Mutations in a minibinder designed against a sensor of ECF-type sigma factor

The target was a sensor of ECF-type sigma factor from Bacteroidota, with the sequence: MIKLARFIFHIVFVLGVSYQAFAQIPAGAQGFRNPNGNKQTSPYARLASVKKEYLGKQLNLTAEESKKFWPLYRQYQQQMLTIRKLKRKNNDAQADANKKIQNDLYYDTEMVNIRKRYNDEFLKILPPEKVSELYKSEREFNDEVIKQLSERSERAGN

The starting design was a 66-residue minibinder: SSSDSPEYAGIRRLLNELDPSPSDVIAVIRFLLEQLESEGDPYNRKGIASLRKALPFFEEQLRRSQ

The two are predicted to dock like this:
């Protein structure tokens, strides 16, 4: 009974976060109220904008696909972000080691479950080759950002 | 190289055109590290190492700019 109630609360929490993310990144919270050129804008929001531009070019989405895909993709990203934050919080917590191990396994399982659910949802709106290209393009985006940050640090050190 | 390809222009624009502050770069590095380390995918080992190596340079730049 406690396990079921905890599971239900988890689902409601995730849906609540997704609803807020669907209404956009909370526009009053961070980046949307700040004008162009504000360096205090969330670095995540700026990176997400560049990533969206890159993915849009790689996936070659139709207008109908784009309309359905982007809200879904934002929900996916938000749910993964939430679990990563919980996992990090668990790693930093003062709790007995047994509980930390079990929670860590739980969060790893939740990340796999989220990936499975959204893979199914993406396949409802995109052909399989575009879903495959999505995952490839995400990896390529991270690799390129890492490469350019590494190259920038080398110039700064010289 | 792939970094010179037209599809990467947005990343180059973010990093070059906006002239990001050291604190912005540090935030992006820490965000990427959190994402990649939580996934545990061996594919990302070299990328994680590159980010960890780069981080102190930008942290030092931030200290000097204050």

Every structure and outcome below was computed by a model, not measured in an experiment.

Round 1 tested S2A+E7Y. Binder Ser2, in the N-terminal loop, grazed target Lys147, and Glu7 in helix 1 lay against target Tyr54. The variant scored below the starting design and was dropped. Ala2 made no lasting contact, while Tyr7 met target Val50, Tyr54 and Phe141. The binder shifted, and helix 2 lost contacts with target Pro43 and Leu47. Fitting the large ring may have displaced it, although the mutations were not tested separately.

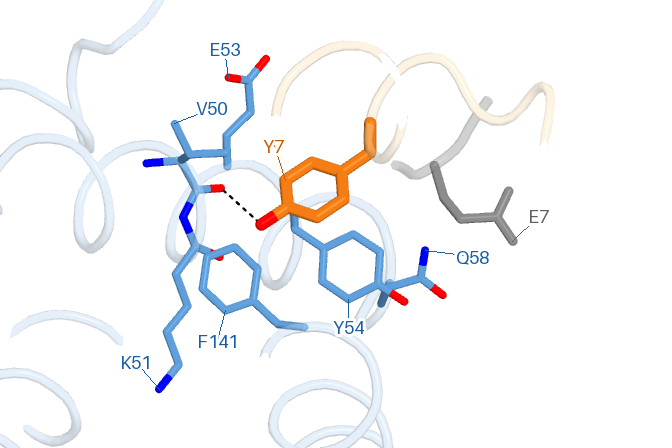
E7Y near target Val50, Tyr54 and Phe141, with the old side chain gray, the new one orange and target residues blue. Each close-up shows one of several predicted models, with close polar atoms joined by dashes; the description keeps to bonds found in a majority of the models.

Round 2 tested L15V+A54D. In helix 1, Leu15 touched target Gln148 and shared a backbone hydrogen bond with target Arg152; in helix 3, Ala54 only brushed target Leu149 and Ser153. The result was a better predicted binder, and both mutations were carried forward. In a shifted pose, Val15 added packing against target Leu149 and Arg152, and Asp54 hydrogen-bonded to target Ser153 and Asn158. Closer seating by the shorter valine, the aspartate's polar contacts, or both could explain the gain.

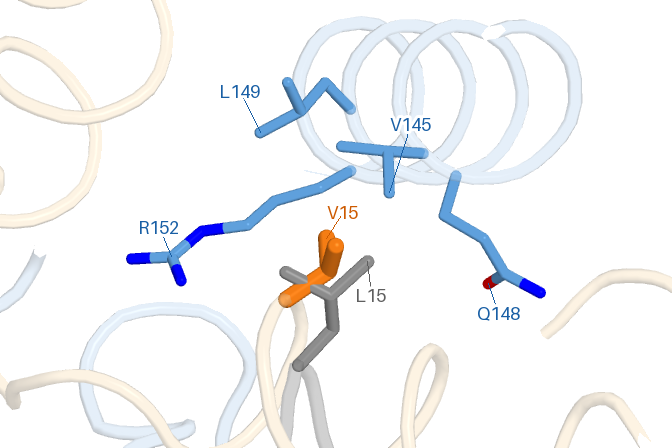
L15V beside target Val145, Gln148, Leu149 and Arg152.

In round 3, I29L altered a helix 2 residue that scarcely reached target Leu149. This design scored far below the best design so far and was discarded. Leu29 packed against target Ile146 and Leu149, but the binder moved, losing the hydrogen bonds from Val15 to target Arg152 and from Asp54 to target Ser153. Leucine's different branching probably forced a local fit at the expense of the wider interface.

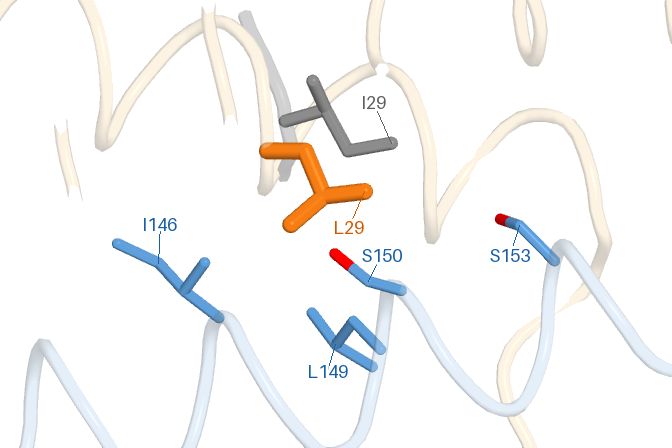
I29L with target Ile146, Leu149, Ser150 and Ser153.

Round 4 introduced Q35E in helix 2, where Gln35 rested on target Arg84. Predicted binding was about the same, and Gln35 stayed. Glu35 kept that packing and hydrogen-bonded to target Asn142, so neither the added bond nor a negative charge near the arginine seemed to bring a net benefit.

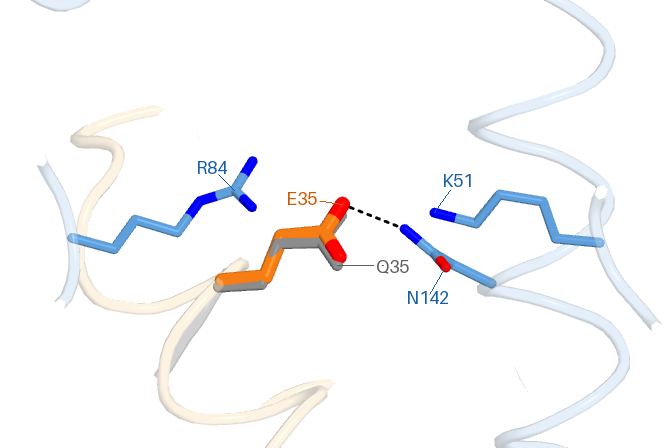
Q35E among target Lys51, Arg84 and Asn142.

Round 5 made L18R at the end of helix 1, where Leu18 had a backbone hydrogen bond with target Arg46. By the model, the variant was more likely to bind, and it became the best design so far. Arg18 itself held no consistent contact, but binder Asn16 gained hydrogen bonds to target Gln148 and Arg155. The benefit may have been indirect, with a polar residue suiting this helix end better than a hydrophobic one.

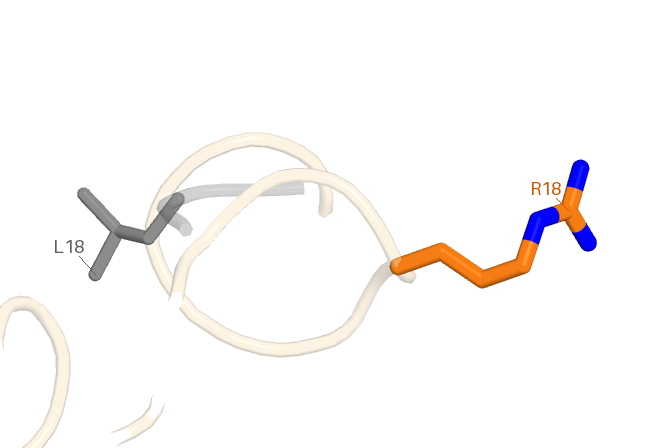
L18R, with the old binder superimposed on the new pose and no target residue near enough to draw.

In round 6, D24E lengthened the helix 2 side chain that touched target Pro43 and formed a salt bridge with target Arg46. The prediction hardly changed, and the mutation was not kept. Glu24 preserved the salt bridge, suggesting that either acid could span the gap.

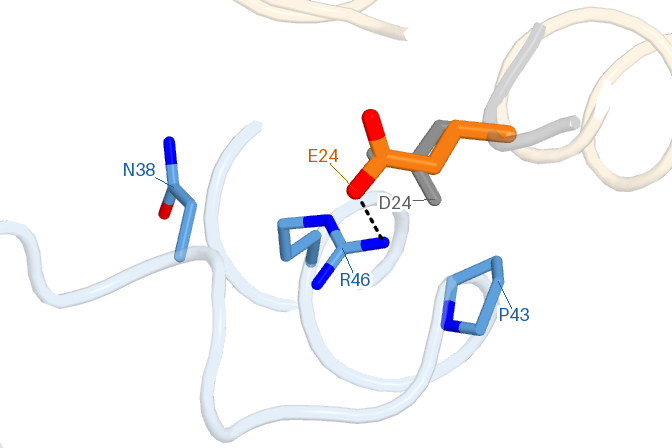
D24E near target Asn38, Pro43 and Arg46.

Round 7 tested V28S at a helix 2 position in marginal contact with target Val145. The variant was predicted to bind more weakly, so Val28 remained. Ser28 just reached target Leu47, while binder Ser3 and Arg12 lost contacts with target Gln148. A small polar group probably suited these hydrophobic surroundings less well than valine.

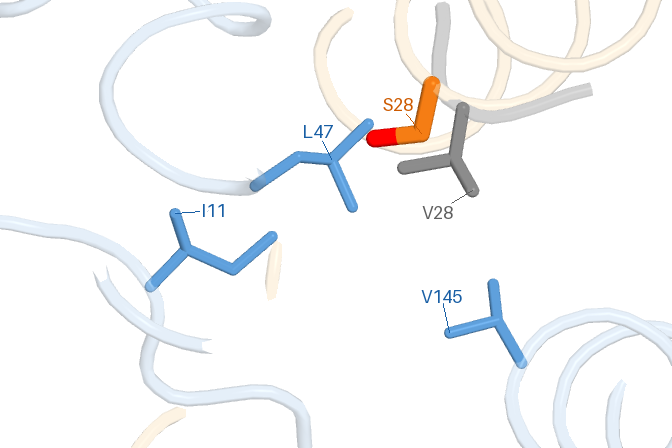
V28S with target Ile11, Leu47 and Val145.

Round 8 placed D19L in the loop after helix 1, where Asp19 had no regular partner on the target. It scored above the best design so far and was adopted. Leu19 lay against target Pro43 and made a backbone hydrogen bond with target Arg152, and helix 1 gained packing on target Tyr54 and Arg152, though some other contacts lapsed. Covering the proline ring with a nonpolar side chain plausibly anchored the loop.

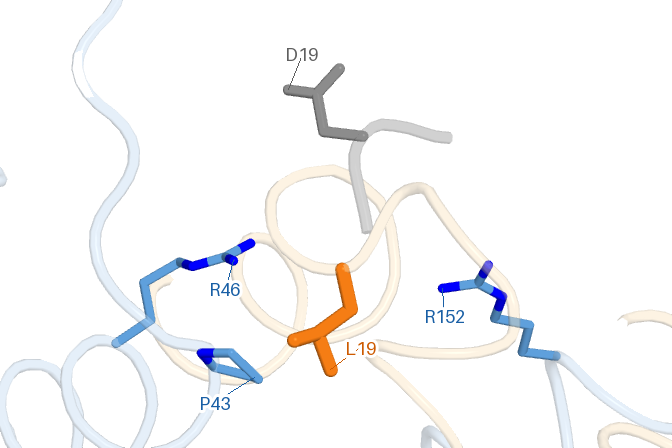
D19L near target Pro43, Arg46 and Arg152, with the old binder superimposed on the new pose.

Round 9 tried R18Q. By then, binder Arg18 packed against target Arg46 and shared a backbone hydrogen bond with it. The two designs scored about level, and Arg18 was retained. Gln18 kept only the backbone bond, implying that the positive charge was dispensable.

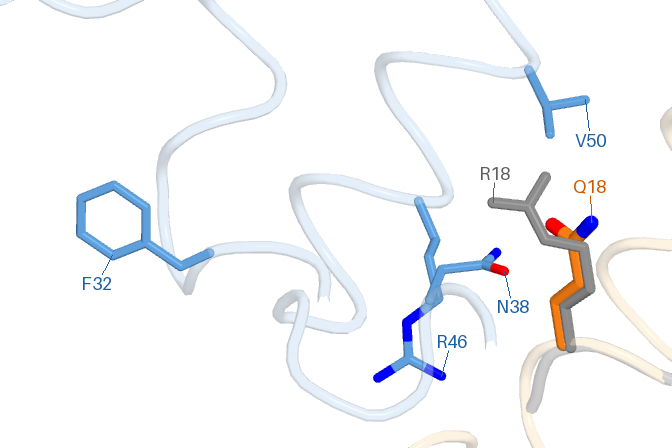
R18Q beside target Phe32, Asn38, Arg46 and Val50.

Round 10 combined S3M+A27L. Binder Ser3 skimmed target Glu144, Lys147, Gln148 and Glu151, and Ala27 in helix 2 sat on target Pro43 and Tyr44. Predicted binding was essentially unchanged, and neither mutation was kept. Met3 found no stable partner and Leu27 met the same residues as alanine, so the extra hydrophobic bulk apparently added little.

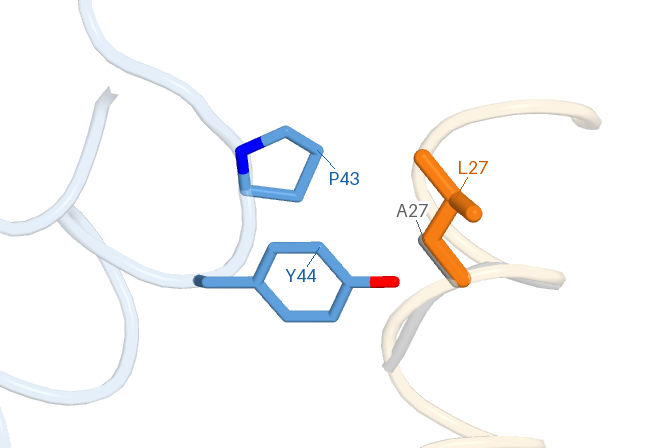
A27L against target Pro43 and Tyr44.

In round 11, R18E reversed the charge of the binder residue lying on target Arg46. The variant was about as likely to bind, by the model, and was set aside. Glu18 retained the backbone bond and formed a salt bridge with target Arg33. The similar results for arginine, glutamine and glutamate suggested that round 5 had rewarded the replacement of leucine more than any particular charge.

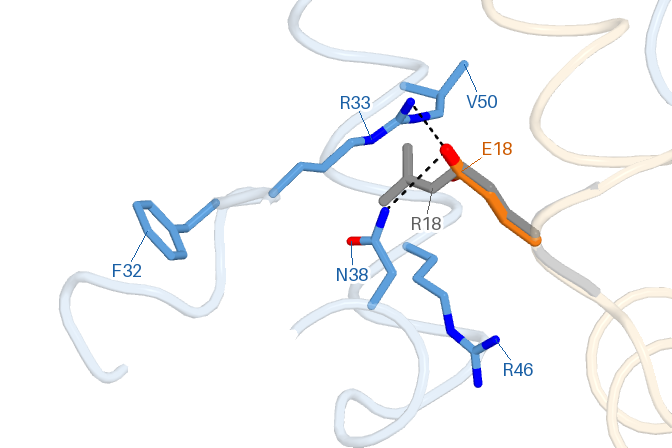
R18E near target Arg33, Asn38 and Arg46.

Round 12 tested G10L+S50L. Gly10 in helix 1 lightly touched target Val50, as Ser50 in helix 3 did target Ile146 and Ser150. The pair scored about even with the best design so far and was not adopted. Leu10 reached target Glu53 and Lys57, and Leu50 packed against target Ile146. The contacts did not explain why this added packing brought no gain.

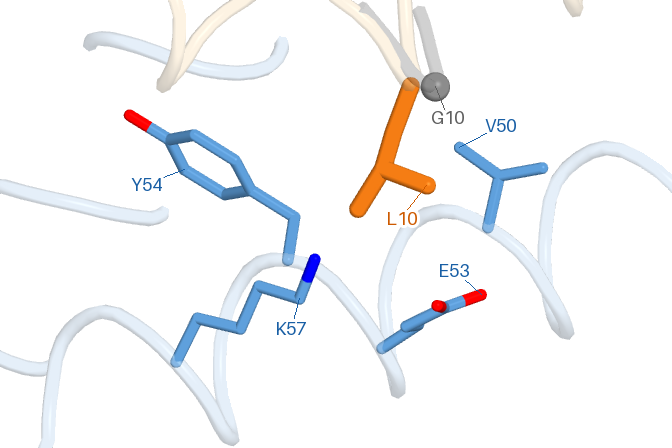
G10L with target Val50, Glu53, Tyr54 and Lys57.

Round 13 made A27W, replacing the binder alanine on target Pro43 and Tyr44. It gave a comparable predicted binder, and Ala27 stayed. Trp27 kept both partners, while binder Leu19 lost its contact with target Pro43. The site seemed to have room for a large ring without rewarding it.

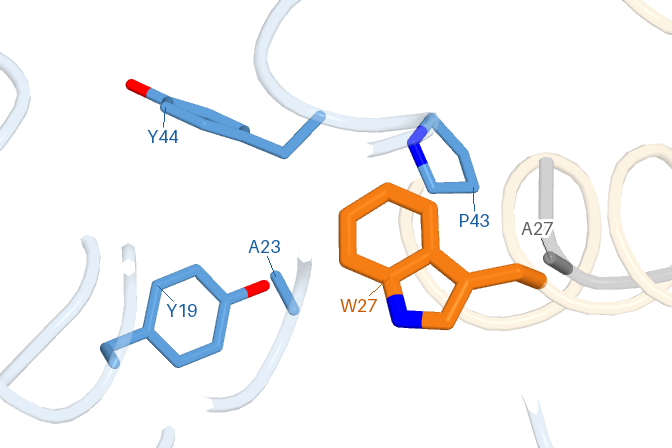
A27W among target Tyr19, Ala23, Pro43 and Tyr44.

In round 14, K53L changed a helix 3 residue that only just met target Asn158. The prediction held steady, and the mutation was left out. Leu53 was equally peripheral, which probably explained the indifference.

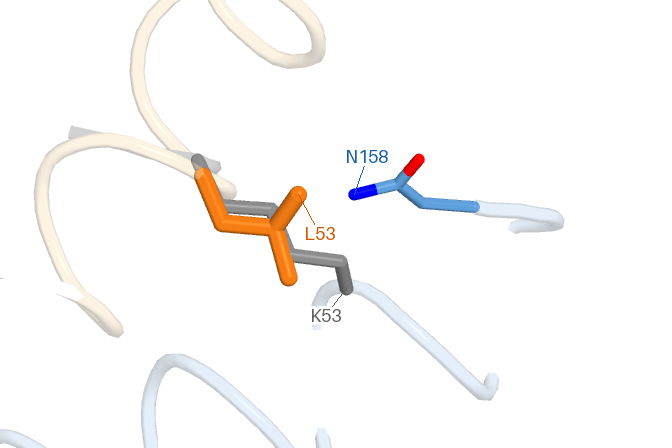
K53L beside target Asn158.

Round 15 introduced L32Q in helix 2, where Leu32 lay against target Val145. Modelled binding was much the same, and Leu32 was retained. Gln32 maintained the packing and hydrogen-bonded to target Asn142, perhaps offsetting the cost of placing an amide in the interface.

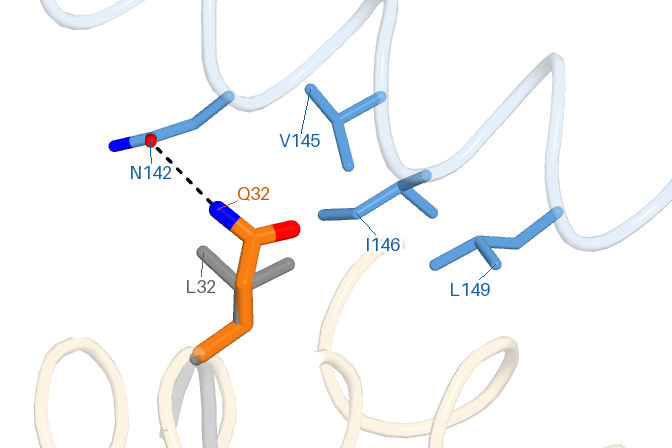
L32Q with target Asn142, Val145, Ile146 and Leu149.

Round 16 paired S2F+K53I. Binder Ser2 hydrogen-bonded to target Lys147, and binder Lys53 grazed target Asn158. The variant scored neither clearly above nor below the best design so far and was not kept. Both new side chains merely brushed those partners, suggesting that the Ser2 bond mattered little.

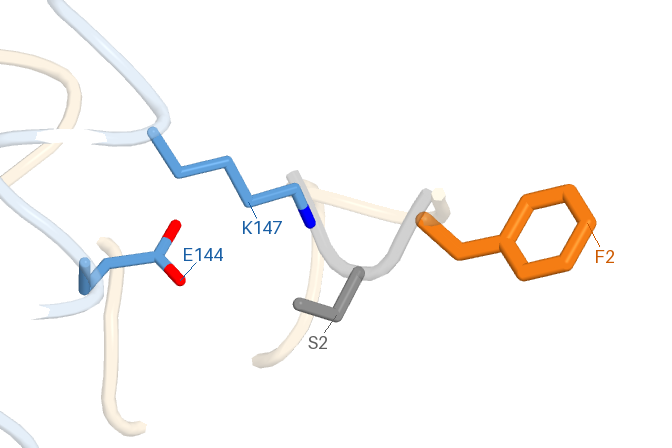
S2F near target Glu144 and Lys147.

Round 17 tested D24S at the binder aspartate that formed a salt bridge with target Arg46. Predicted binding stayed about the same, and Asp24 remained. Ser24 gave up the bridge and rested on target Pro43, so the charge pair appeared nonessential.

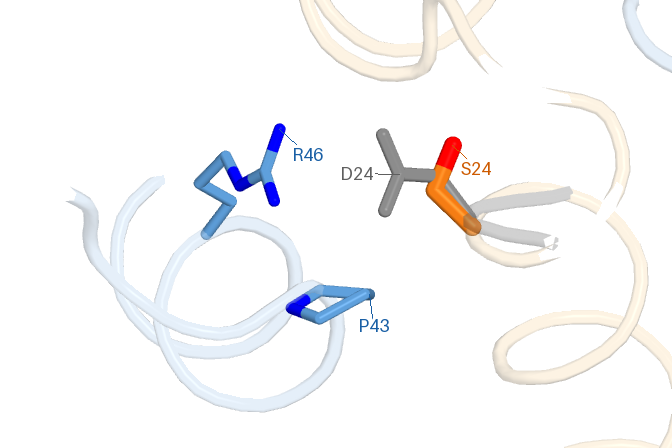
D24S beside target Pro43 and Arg46.

The best design overall came from round 8, carried L15V+L18R+D19L+A54D, and was a far better predicted binder than the start, with a confidently modelled interface. Its sequence was: SSSDSPEYAGIRRLVNERLPSPSDVIAVIRFLLEQLESEGDPYNRKGIASLRKDLPFFEEQLRRSQ

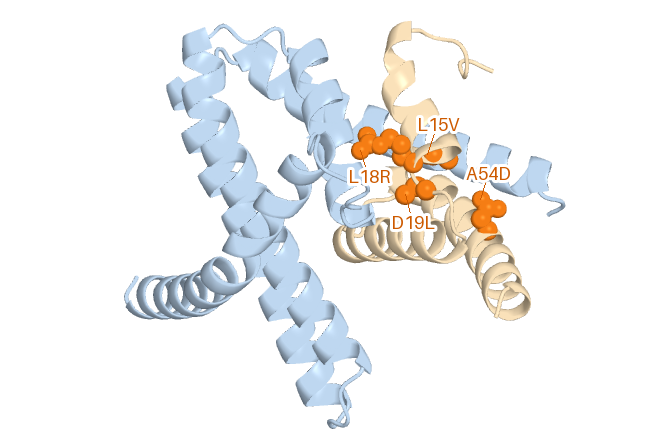
The final complex, with the target pale blue, the binder pale orange and side chains differing from the start as orange spheres.

The predictions favored a hydrophobic binder face with polar edges. Binder Tyr8, Ile11, Leu14 and Val15 covered target Val50, Tyr54, Phe141, Val145 and Leu149, while binder Val28 and Phe31 met target Leu47, and binder Leu51 met target Ile146. Around them, binder Glu34 and Glu39 paired with target Arg84, Arg88 and Arg115, and binder Tyr43, Phe57 and Phe58 lined the target's C-terminal region. Most of these positions were never mutated, so their roles rested on modelled contacts alone.

Among the positions tested, the model preferred leucine at binder position 19 against target Pro43, a polar residue of any charge at 18, and Val15 together with a hydrogen-bonding Asp54. It was largely indifferent to the substitutions tried at 3, 10, 24, 27, 32, 35, 50 and 53. The predictions argued for avoiding leucine at 29 above all, serine at 28, and the S2A+E7Y pair. Each of these cost contacts elsewhere, which suggested judging a side chain by its effect on the whole interface as well as by what it touches.